Side-chain replacements in an antibody Fv against a Streptomyces LysM protein

The target is a LysM peptidoglycan-binding domain-containing protein from Streptomyces: MTGHQADRPTDPQLARAPGSPSTRQLWVVVRGDSLQSIAARHSGRVADWRRIAELNGIDDPSGLRPGRTLLLPGPAEY

The starting Fv, with its heavy chain (HC) and light chain (LC) each numbered sequentially: VH: QVQLVQSGAEVKKPGASVKVSCKGSGYNFTRRLIHWVRQAPGQRLEWIGEISPSRGSAYYNQKFKGRVTLTVDISASTAYMELSSLRSEDTAVYYCARLQLFPGYSPQSGVWGQGTLVTVSS VL: DVVMTQSPLSLPVTPGEPASISCRSSQSQLLYNGGSVINWYLQKPGQSPQLLIYGNSNRYSGVPDRFSGSGSGTDFTLKISRVEAEDVGVYYCMQGLNNPMTFGQGTKVEIK

Here is the predicted structure of the unmutated complex.
Amino acid sequence: MTGHQADRPTDPQLARAPGSPSTRQLWVVVRGDSLQSIAARHSGRVADWRRIAELNGIDDPSGLRPGRTLLLPGPAEY
Amino acid sequence: QVQLVQSGAEVKKPGASVKVSCKGSGYNFTRRLIHWVRQAPGQRLEWIGEISPSRGSAYYNQKFKGRVTLTVDISASTAYMELSSLRSEDTAVYYCARLQLFPGYSPQSGVWGQGTLVTVSS
Amino acid sequence: DVVMTQSPLSLPVTPGEPASISCRSSQSQLLYNGGSVINWYLQKPGQSPQLLIYGNSNRYSGVPDRFSGSGSGTDFTLKISRVEAEDVGVYYCMQGLNNPMTFGQGTKVEIK
Repeated sequence: MTGHQADRPTDPQLARAPGSPSTRQLWVVVRGDSLQSIAARHSGRVADWRRIAELNGIDDPSGLRPGRTLLLPGPAEY
Repeated sequence: QVQLVQSGAEVKKPGASVKVSCKGSGYNFTRRLIHWVRQAPGQRLEWIGEISPSRGSAYYNQKFKGRVTLTVDISASTAYMELSSLRSEDTAVYYCARLQLFPGYSPQSGVWGQGTLVTVSS
Repeated sequence: DVVMTQSPLSLPVTPGEPASISCRSSQSQLLYNGGSVINWYLQKPGQSPQLLIYGNSNRYSGVPDRFSGSGSGTDFTLKISRVEAEDVGVYYCMQGLNNPMTFGQGTKVEIK
């Protein structure tokens, strides 16, 4: 499955327009994603996977399934 | 079953502080954000802020920043909201909640506490 | 802050008939996949709010299929296909995309 991560905010130069520091974003899980890999890519810190898990109500990180959607914390919410 | 149980009603004078507790049970307390929301009589619900139990970090509605402090005691599975410099307009029912915002991985993540009435009067 | 505006604010209904509640946001709630983080809650008298709909159109566990949510951008709707007596209370919409998260004024549904 080709995971479409349209408009994923992985580029720090595209970081937050002024006035919306807590805007949350979507991530569509693809094969090979883990919360750790998503955190490393999105926030730059593997340990931030716990914040993603909390926001999405994920008890078992290994239960992440391709095609499902995650809500990512805004940059200021990590 | 997942529950959030809050401390009892409080009557306070203007200028005082109040600390409301919210004890979670039936789940791993460190796995979910705790949100705080209030409702003044006859008014809409108003989001105060949220706290991550695993990190201890909180994010606030700017309206309350400087007067509200959110904390957790993980060993007691309890979140706290403290509001200082109370005014009569702070009279409200205060709720803690786990908010379900999108398709989650747990079917029962949208639980609210029973509410705590805080009355501020002279 | 994103202002959420509900209409009507009072909605007297006859059991068995449909009901519709509108919620409008002061700025777009559109996500780049076409979805929105809009929740609907029911608060019965003397009770905490209870979740009905999350993420615009997903029914929460145990919510009857007579409840449905829809909308996009700035306009959102909760529909009750056949109102029952147990559906009375105040309905609130909420946006969860922007800080602070904000609620509508509420719509009081009551039996006429």

All structures and binding changes here come from computational prediction, and none is measured in the lab.

Candidate 1 is HC Y105S, in CDR-H3, where the tyrosine lies against target I58, L64 and L70. The replacement seems to leave predicted affinity intact. The serine hydrogen-bonds to the backbone of target N56, and neighboring HC S106 gains a hydrogen bond to target D59. These polar contacts may roughly repay the lost hydrophobic packing. The starting design remains the best design so far.

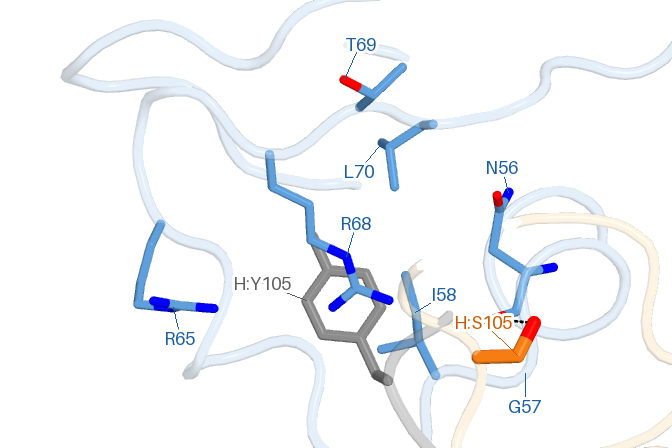
HC Y105S near target N56, I58 and L70, with the old side chain in gray, the new one in orange and target residues in blue. Throughout, dashed lines are the polar contacts of just the one model drawn; the text counts only contacts that most of the models share.

Candidate 2 is LC N98H, in CDR-L3, where the asparagine hydrogen-bonds to T23 in a target loop. This replacement within the binding region is predicted to favor binding. Histidine keeps the hydrogen bond and also rests against the threonine, so its ring probably adds contact surface without sacrificing the polar interaction. LC N98H is carried forward.

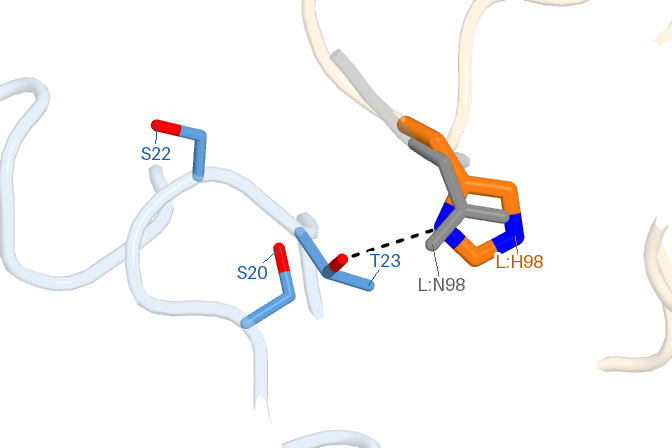
LC N98H beside target S20, S22 and T23.

Candidate 3 is HC R32S, in CDR-H1. The arginine lies against target G57 and forms a salt bridge with target D59. Taken on its own, the replacement appears to disfavor modelled binding. Serine only grazes target E54, and among other shifts HC Y105 loses its packing against target L64 and L70. The likely cost is that such a short side chain cannot reach the acidic target loop. The arginine stays.

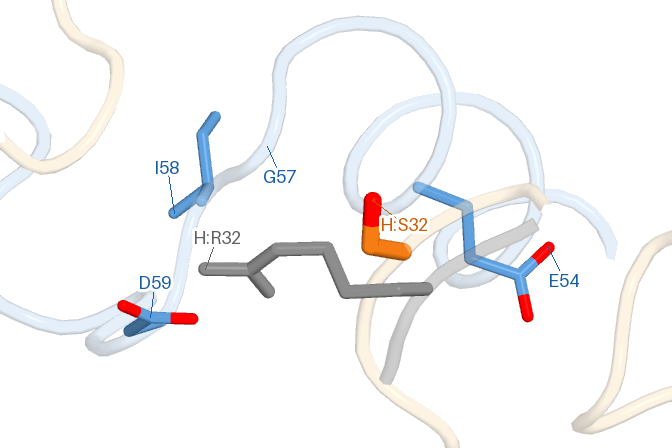
HC R32S with target E54, G57, I58 and D59.

Candidate 4 is LC Y32F, in CDR-L1, where the tyrosine touches target A15 in the best design so far. Given this replacement, computed binding stays level. Phenylalanine still meets target A15 and also reaches target R16, which suggests that the tyrosine hydroxyl contributes little and that the added contact is worth little too. The replacement is not kept.

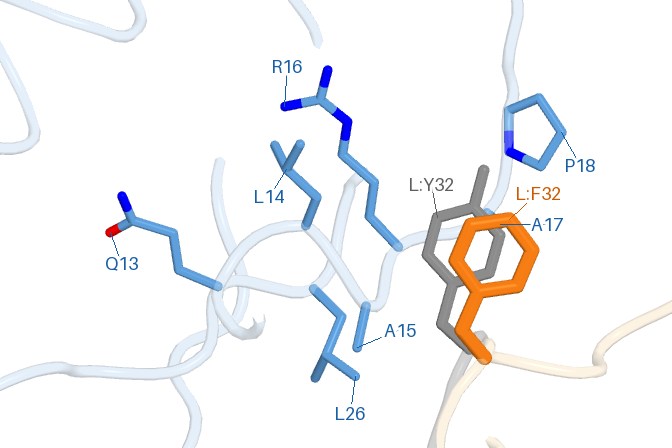
LC Y32F alongside target Q13 through P18 and L26.

Candidate 5 is HC F102L, in CDR-H3, where the phenylalanine covers the target strand residues L26, T69 and L71. The replacement seems to enhance predicted affinity. Leucine confines itself to target L71, while adjacent HC L101 now settles against that same residue and the backbone of HC S54 gains a hydrogen bond to target E54. A smaller hydrophobic side chain may let the loop seat better on the strand. HC F102L joins the best design so far.

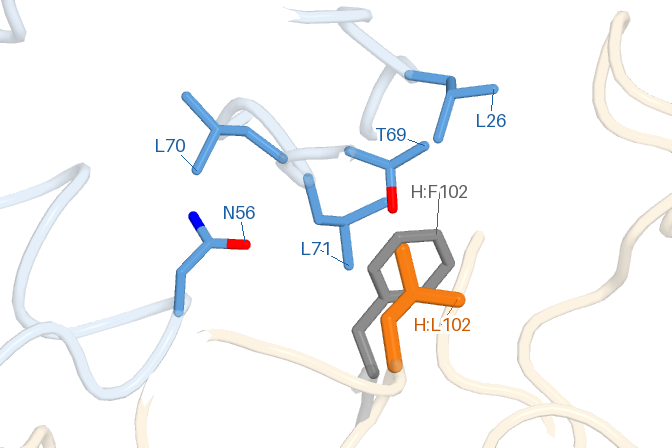
HC F102L among target L26, T69, L70 and L71.

Candidate 6 is HC L101Q, at the CDR-H3 leucine that now touches target L71. This replacement is predicted to disfavor binding strongly. Glutamine still contacts target L71 and adds a hydrogen bond to target R24. Elsewhere, LC Y32 picks up target L14 and LC N99 loses its packing against target E77. Burying a polar amide beside a leucine probably costs more than the hydrogen bond returns. HC L101 is retained.

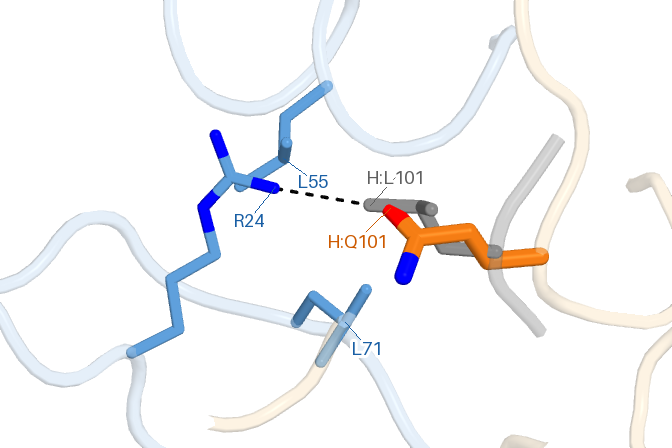
HC L101Q with target R24, L55 and L71.

Candidate 7 is HC P103H, at a CDR-H3 proline that only brushes target T69. By itself, the replacement appears binding-neutral in the prediction. Histidine finds no lasting contact with the target, so the side chain at this position seems to matter little to the interface. The proline stays.

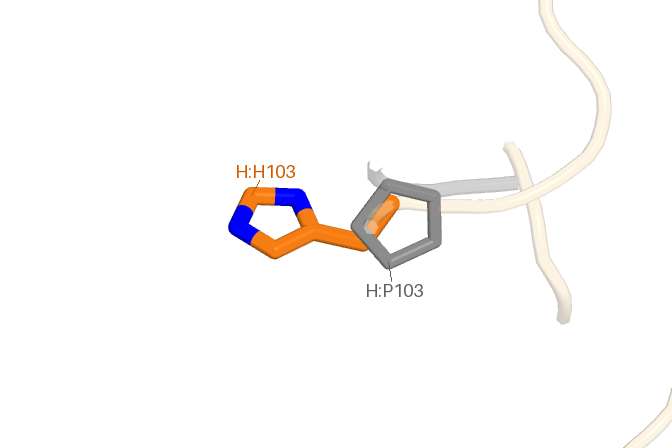
HC P103H, with no target residue near enough to be drawn.

Candidate 8 is HC Y105S again, now on a design carrying LC N98H and HC F102L, in which the tyrosine leans on target I58 and R68. With this replacement, predicted binding rises. Serine hydrogen-bonds to the backbone of target N56, as in candidate 1, while LC N99 loses its packing against target E77. The difference may lie in what is given up: the tyrosine no longer touches target L64 and L70, so removing it could cost less. HC Y105S is carried forward.

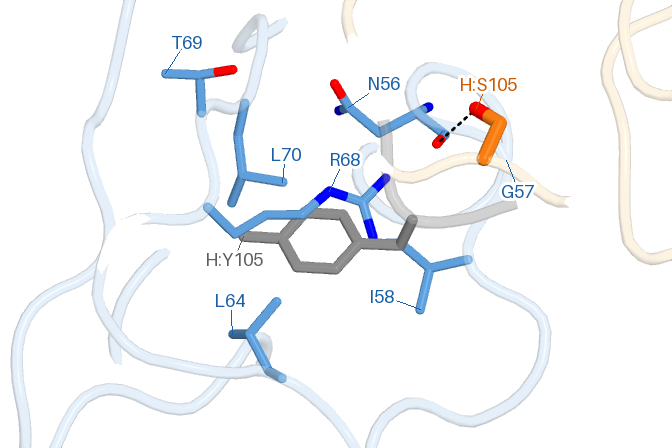
HC Y105S with target N56, I58, L64, R68 and L70.

Candidate 9 is HC S57D + LC V37M. The serine, in CDR-H2, has no stable target contact, and the valine, in CDR-L1, sits against target L71. The pair seems to diminish predicted affinity sharply. The Fv can no longer be placed reliably on the target, so there are no contacts to explain the loss. Methionine might crowd target L71, or the new negative charge might be poorly tolerated, but the effects cannot be separated. Neither replacement is kept.

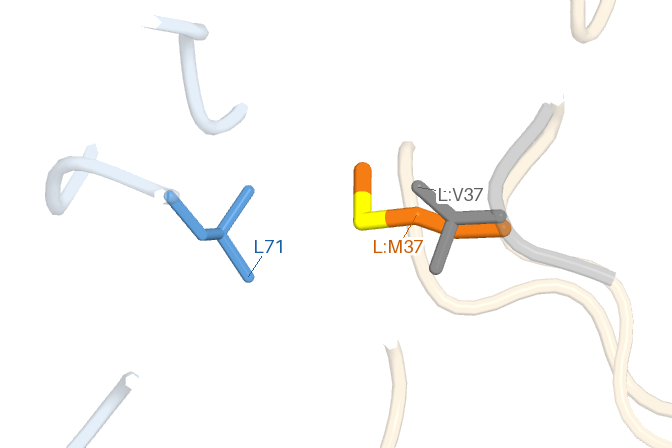
LC V37M next to target L71.

Candidate 10 is LC H98Q, at the CDR-L3 histidine that both hydrogen-bonds to and rests against target T23. In the model, this replacement disfavors binding to the target. Glutamine keeps the packing but loses the hydrogen bond, whereas the original asparagine offers the bond alone. Histidine probably outdoes both because it supplies the two together, and it stays.

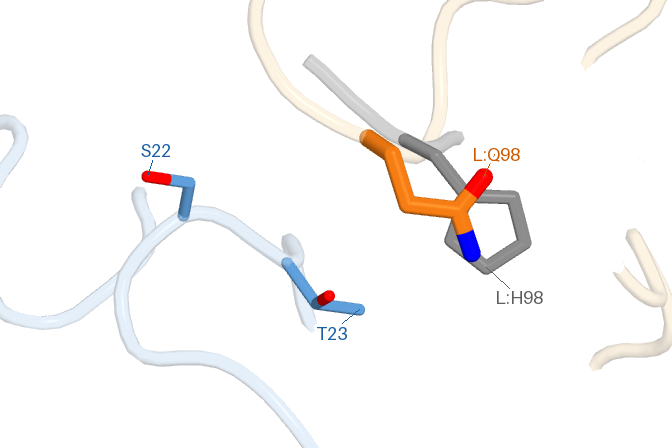
LC H98Q beside target S22 and T23.

Candidate 11 is HC Y59N, in CDR-H2, where the tyrosine spans target S22, A76 and E77. Taken on its own, the replacement appears neutral for computed binding. Asparagine touches only target E77 but hydrogen-bonds to its backbone, plausibly an even trade for the broader contact of the ring. The best design so far is unchanged.

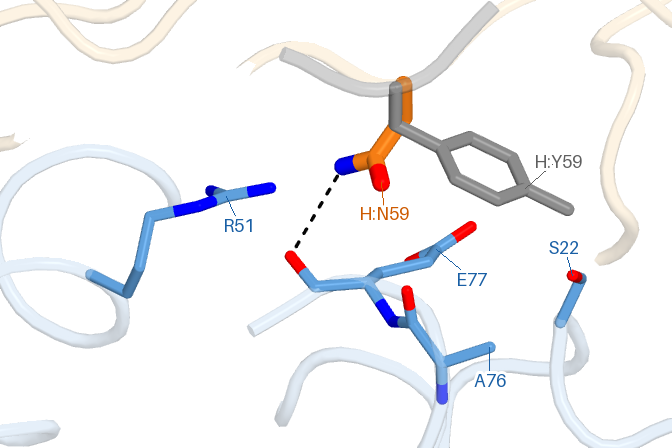
HC Y59N with target S22, R51, A76 and E77.

Candidate 12 is HC S52K, in CDR-H2, where the serine hydrogen-bonds to E54 on a target helix. Given this replacement, predicted binding drops steeply. Lysine gives up that bond and presses against target R51, bringing two positive charges together, and the backbone of HC S54 also loses its bond to target E54. Repulsion and added bulk likely disrupt a site suited to a small hydroxyl side chain. The serine is retained.

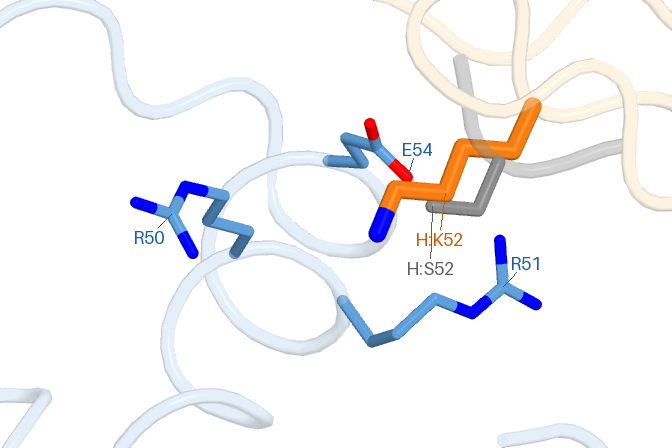
HC S52K near target R50, R51 and E54.

Candidate 13 is HC L101D + LC N99R. The CDR-H3 leucine contacts target L71. The CDR-L3 asparagine lies against target S22, pairs with it backbone to backbone, and hydrogen-bonds to target E77. Together the replacements seem to diminish modelled affinity greatly. No dependable bound arrangement emerges, so the new contacts are unknown. A charge beside target L71 would fit the poor result with glutamine at HC 101, though the long arginine may also contribute. Both are discarded.

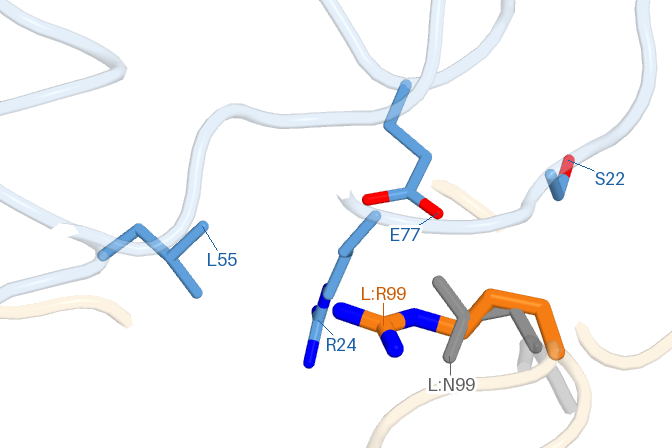
LC N99R, laid onto the earlier design's pose, with target S22, R24, L55 and E77.

Candidate 14 is HC L33H, in CDR-H1, where the leucine nestles against the target helix at E54 and L55. This replacement is predicted to disfavor binding heavily. Histidine touches and hydrogen-bonds to target E54 but leaves target L55, while HC Y59 trades its packing against target A76 for a bond to the backbone of target E77. As at HC 101, a new hydrogen bond seems a poor substitute for a nonpolar fit against a target leucine. HC L33 stays.

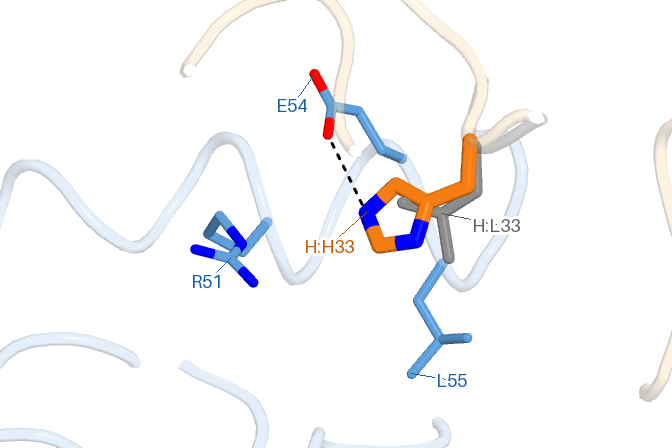
HC L33H with target R51, E54 and L55.

Candidate 15 is HC R32H + HC E50W. The CDR-H1 arginine lies against target G57, hydrogen-bonds to its backbone and forms a salt bridge with target D59. The CDR-H2 glutamate forms a salt bridge with target R24 but sits near the like charge of target E77. Taken together, the replacements appear to favor predicted binding.

Histidine still touches target G57 and hydrogen-bonds to target D59, preserving a hold on the loop that serine loses in candidate 3. Tryptophan lies against target R51 and E77 and hydrogen-bonds to the latter. Elsewhere, LC N99 gains a bond to the backbone of target S22, and HC S54 loses its backbone bond to target E54. Added packing and relief of repulsion may outweigh the lost salt bridges, but neither replacement can be credited alone. Both are carried forward.

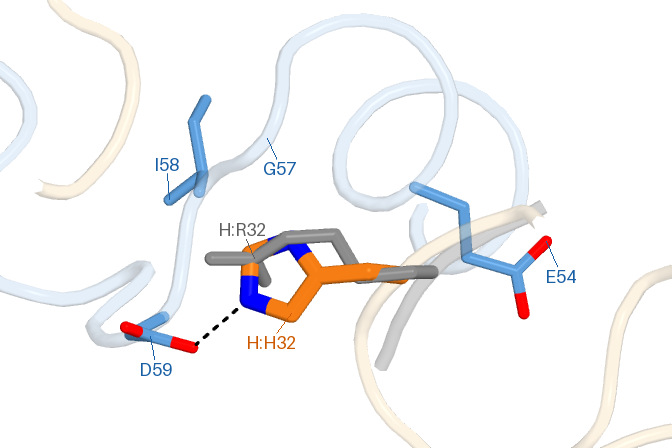
HC R32H with target E54, G57, I58 and D59.

Candidate 16 is LC Y32R, at the CDR-L1 tyrosine, which by now only skims target Q13. Given this replacement, computed binding rises. Arginine lies along target Q13 and hydrogen-bonds to its backbone. Its long, flexible side chain probably brings a donor to a carbonyl that tyrosine does not engage and phenylalanine cannot. LC Y32R is kept.

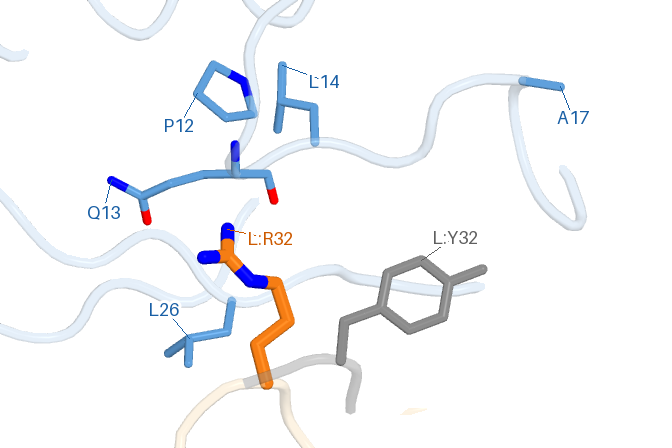
LC Y32R near target P12, Q13, L14, A17 and L26.

The best design overall carries HC R32H + HC E50W + HC F102L + HC Y105S + LC Y32R + LC N98H. It is predicted to bind far better than the starting design, and its interface is modelled with confidence.

Its sequence is: VH: QVQLVQSGAEVKKPGASVKVSCKGSGYNFTRHLIHWVRQAPGQRLEWIGWISPSRGSAYYNQKFKGRVTLTVDISASTAYMELSSLRSEDTAVYYCARLQLLPGSSPQSGVWGQGTLVTVSS VL: DVVMTQSPLSLPVTPGEPASISCRSSQSQLLRNGGSVINWYLQKPGQSPQLLIYGNSNRYSGVPDRFSGSGSGTDFTLKISRVEAEDVGVYYCMQGLHNPMTFGQGTKVEIK

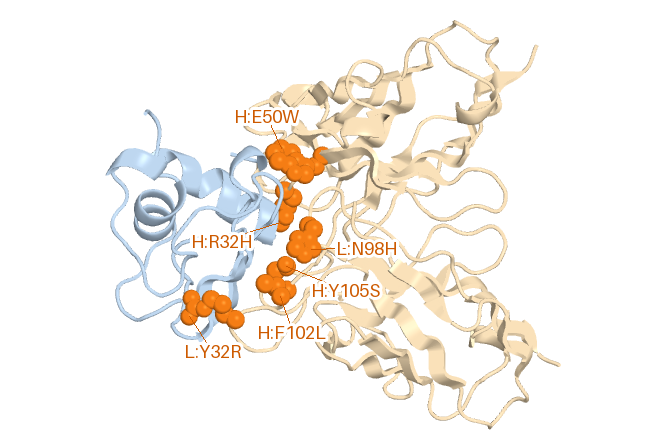
The whole final complex, with the target in pale blue, the binder in pale orange and the side chains that differ from the start as orange spheres.

Against this target, the predictions favor aliphatic side chains opposite the target's leucines. HC L101, HC L102 and LC V37 gather around target L71, with leucine preferred to phenylalanine at HC 102, and HC L33 covers target L55. Beside that patch, they favor small hydrogen-bonding residues: HC S52 and S54 at target E54, and HC S105 and S106 along the target loop from N56 to D59. Serine at HC 105 helps only after other replacements are in place, so a neutral result can be worth revisiting.

The target's loops appear to reward side chains that pack and hydrogen-bond at once: histidine at LC 98 for target T23, arginine at LC 32 for target Q13, and histidine or arginine at HC 32 for target G57 and D59. Tryptophan at HC 50 does likewise at target E77, though it is tested only alongside HC R32H. HC 59 and HC 103 each tolerate the one alternative tried.

The predictions argue against polar residues at HC 33 and HC 101, even ones that gain a hydrogen bond, against a long positive side chain at HC 52 next to target R51, and against shortening HC 32 until it cannot reach target D59. They also disfavor HC S57D + LC V37M and HC L101D + LC N99R as pairs. Overall, they favor keeping the leucine-facing positions nonpolar and adding polar contacts around them.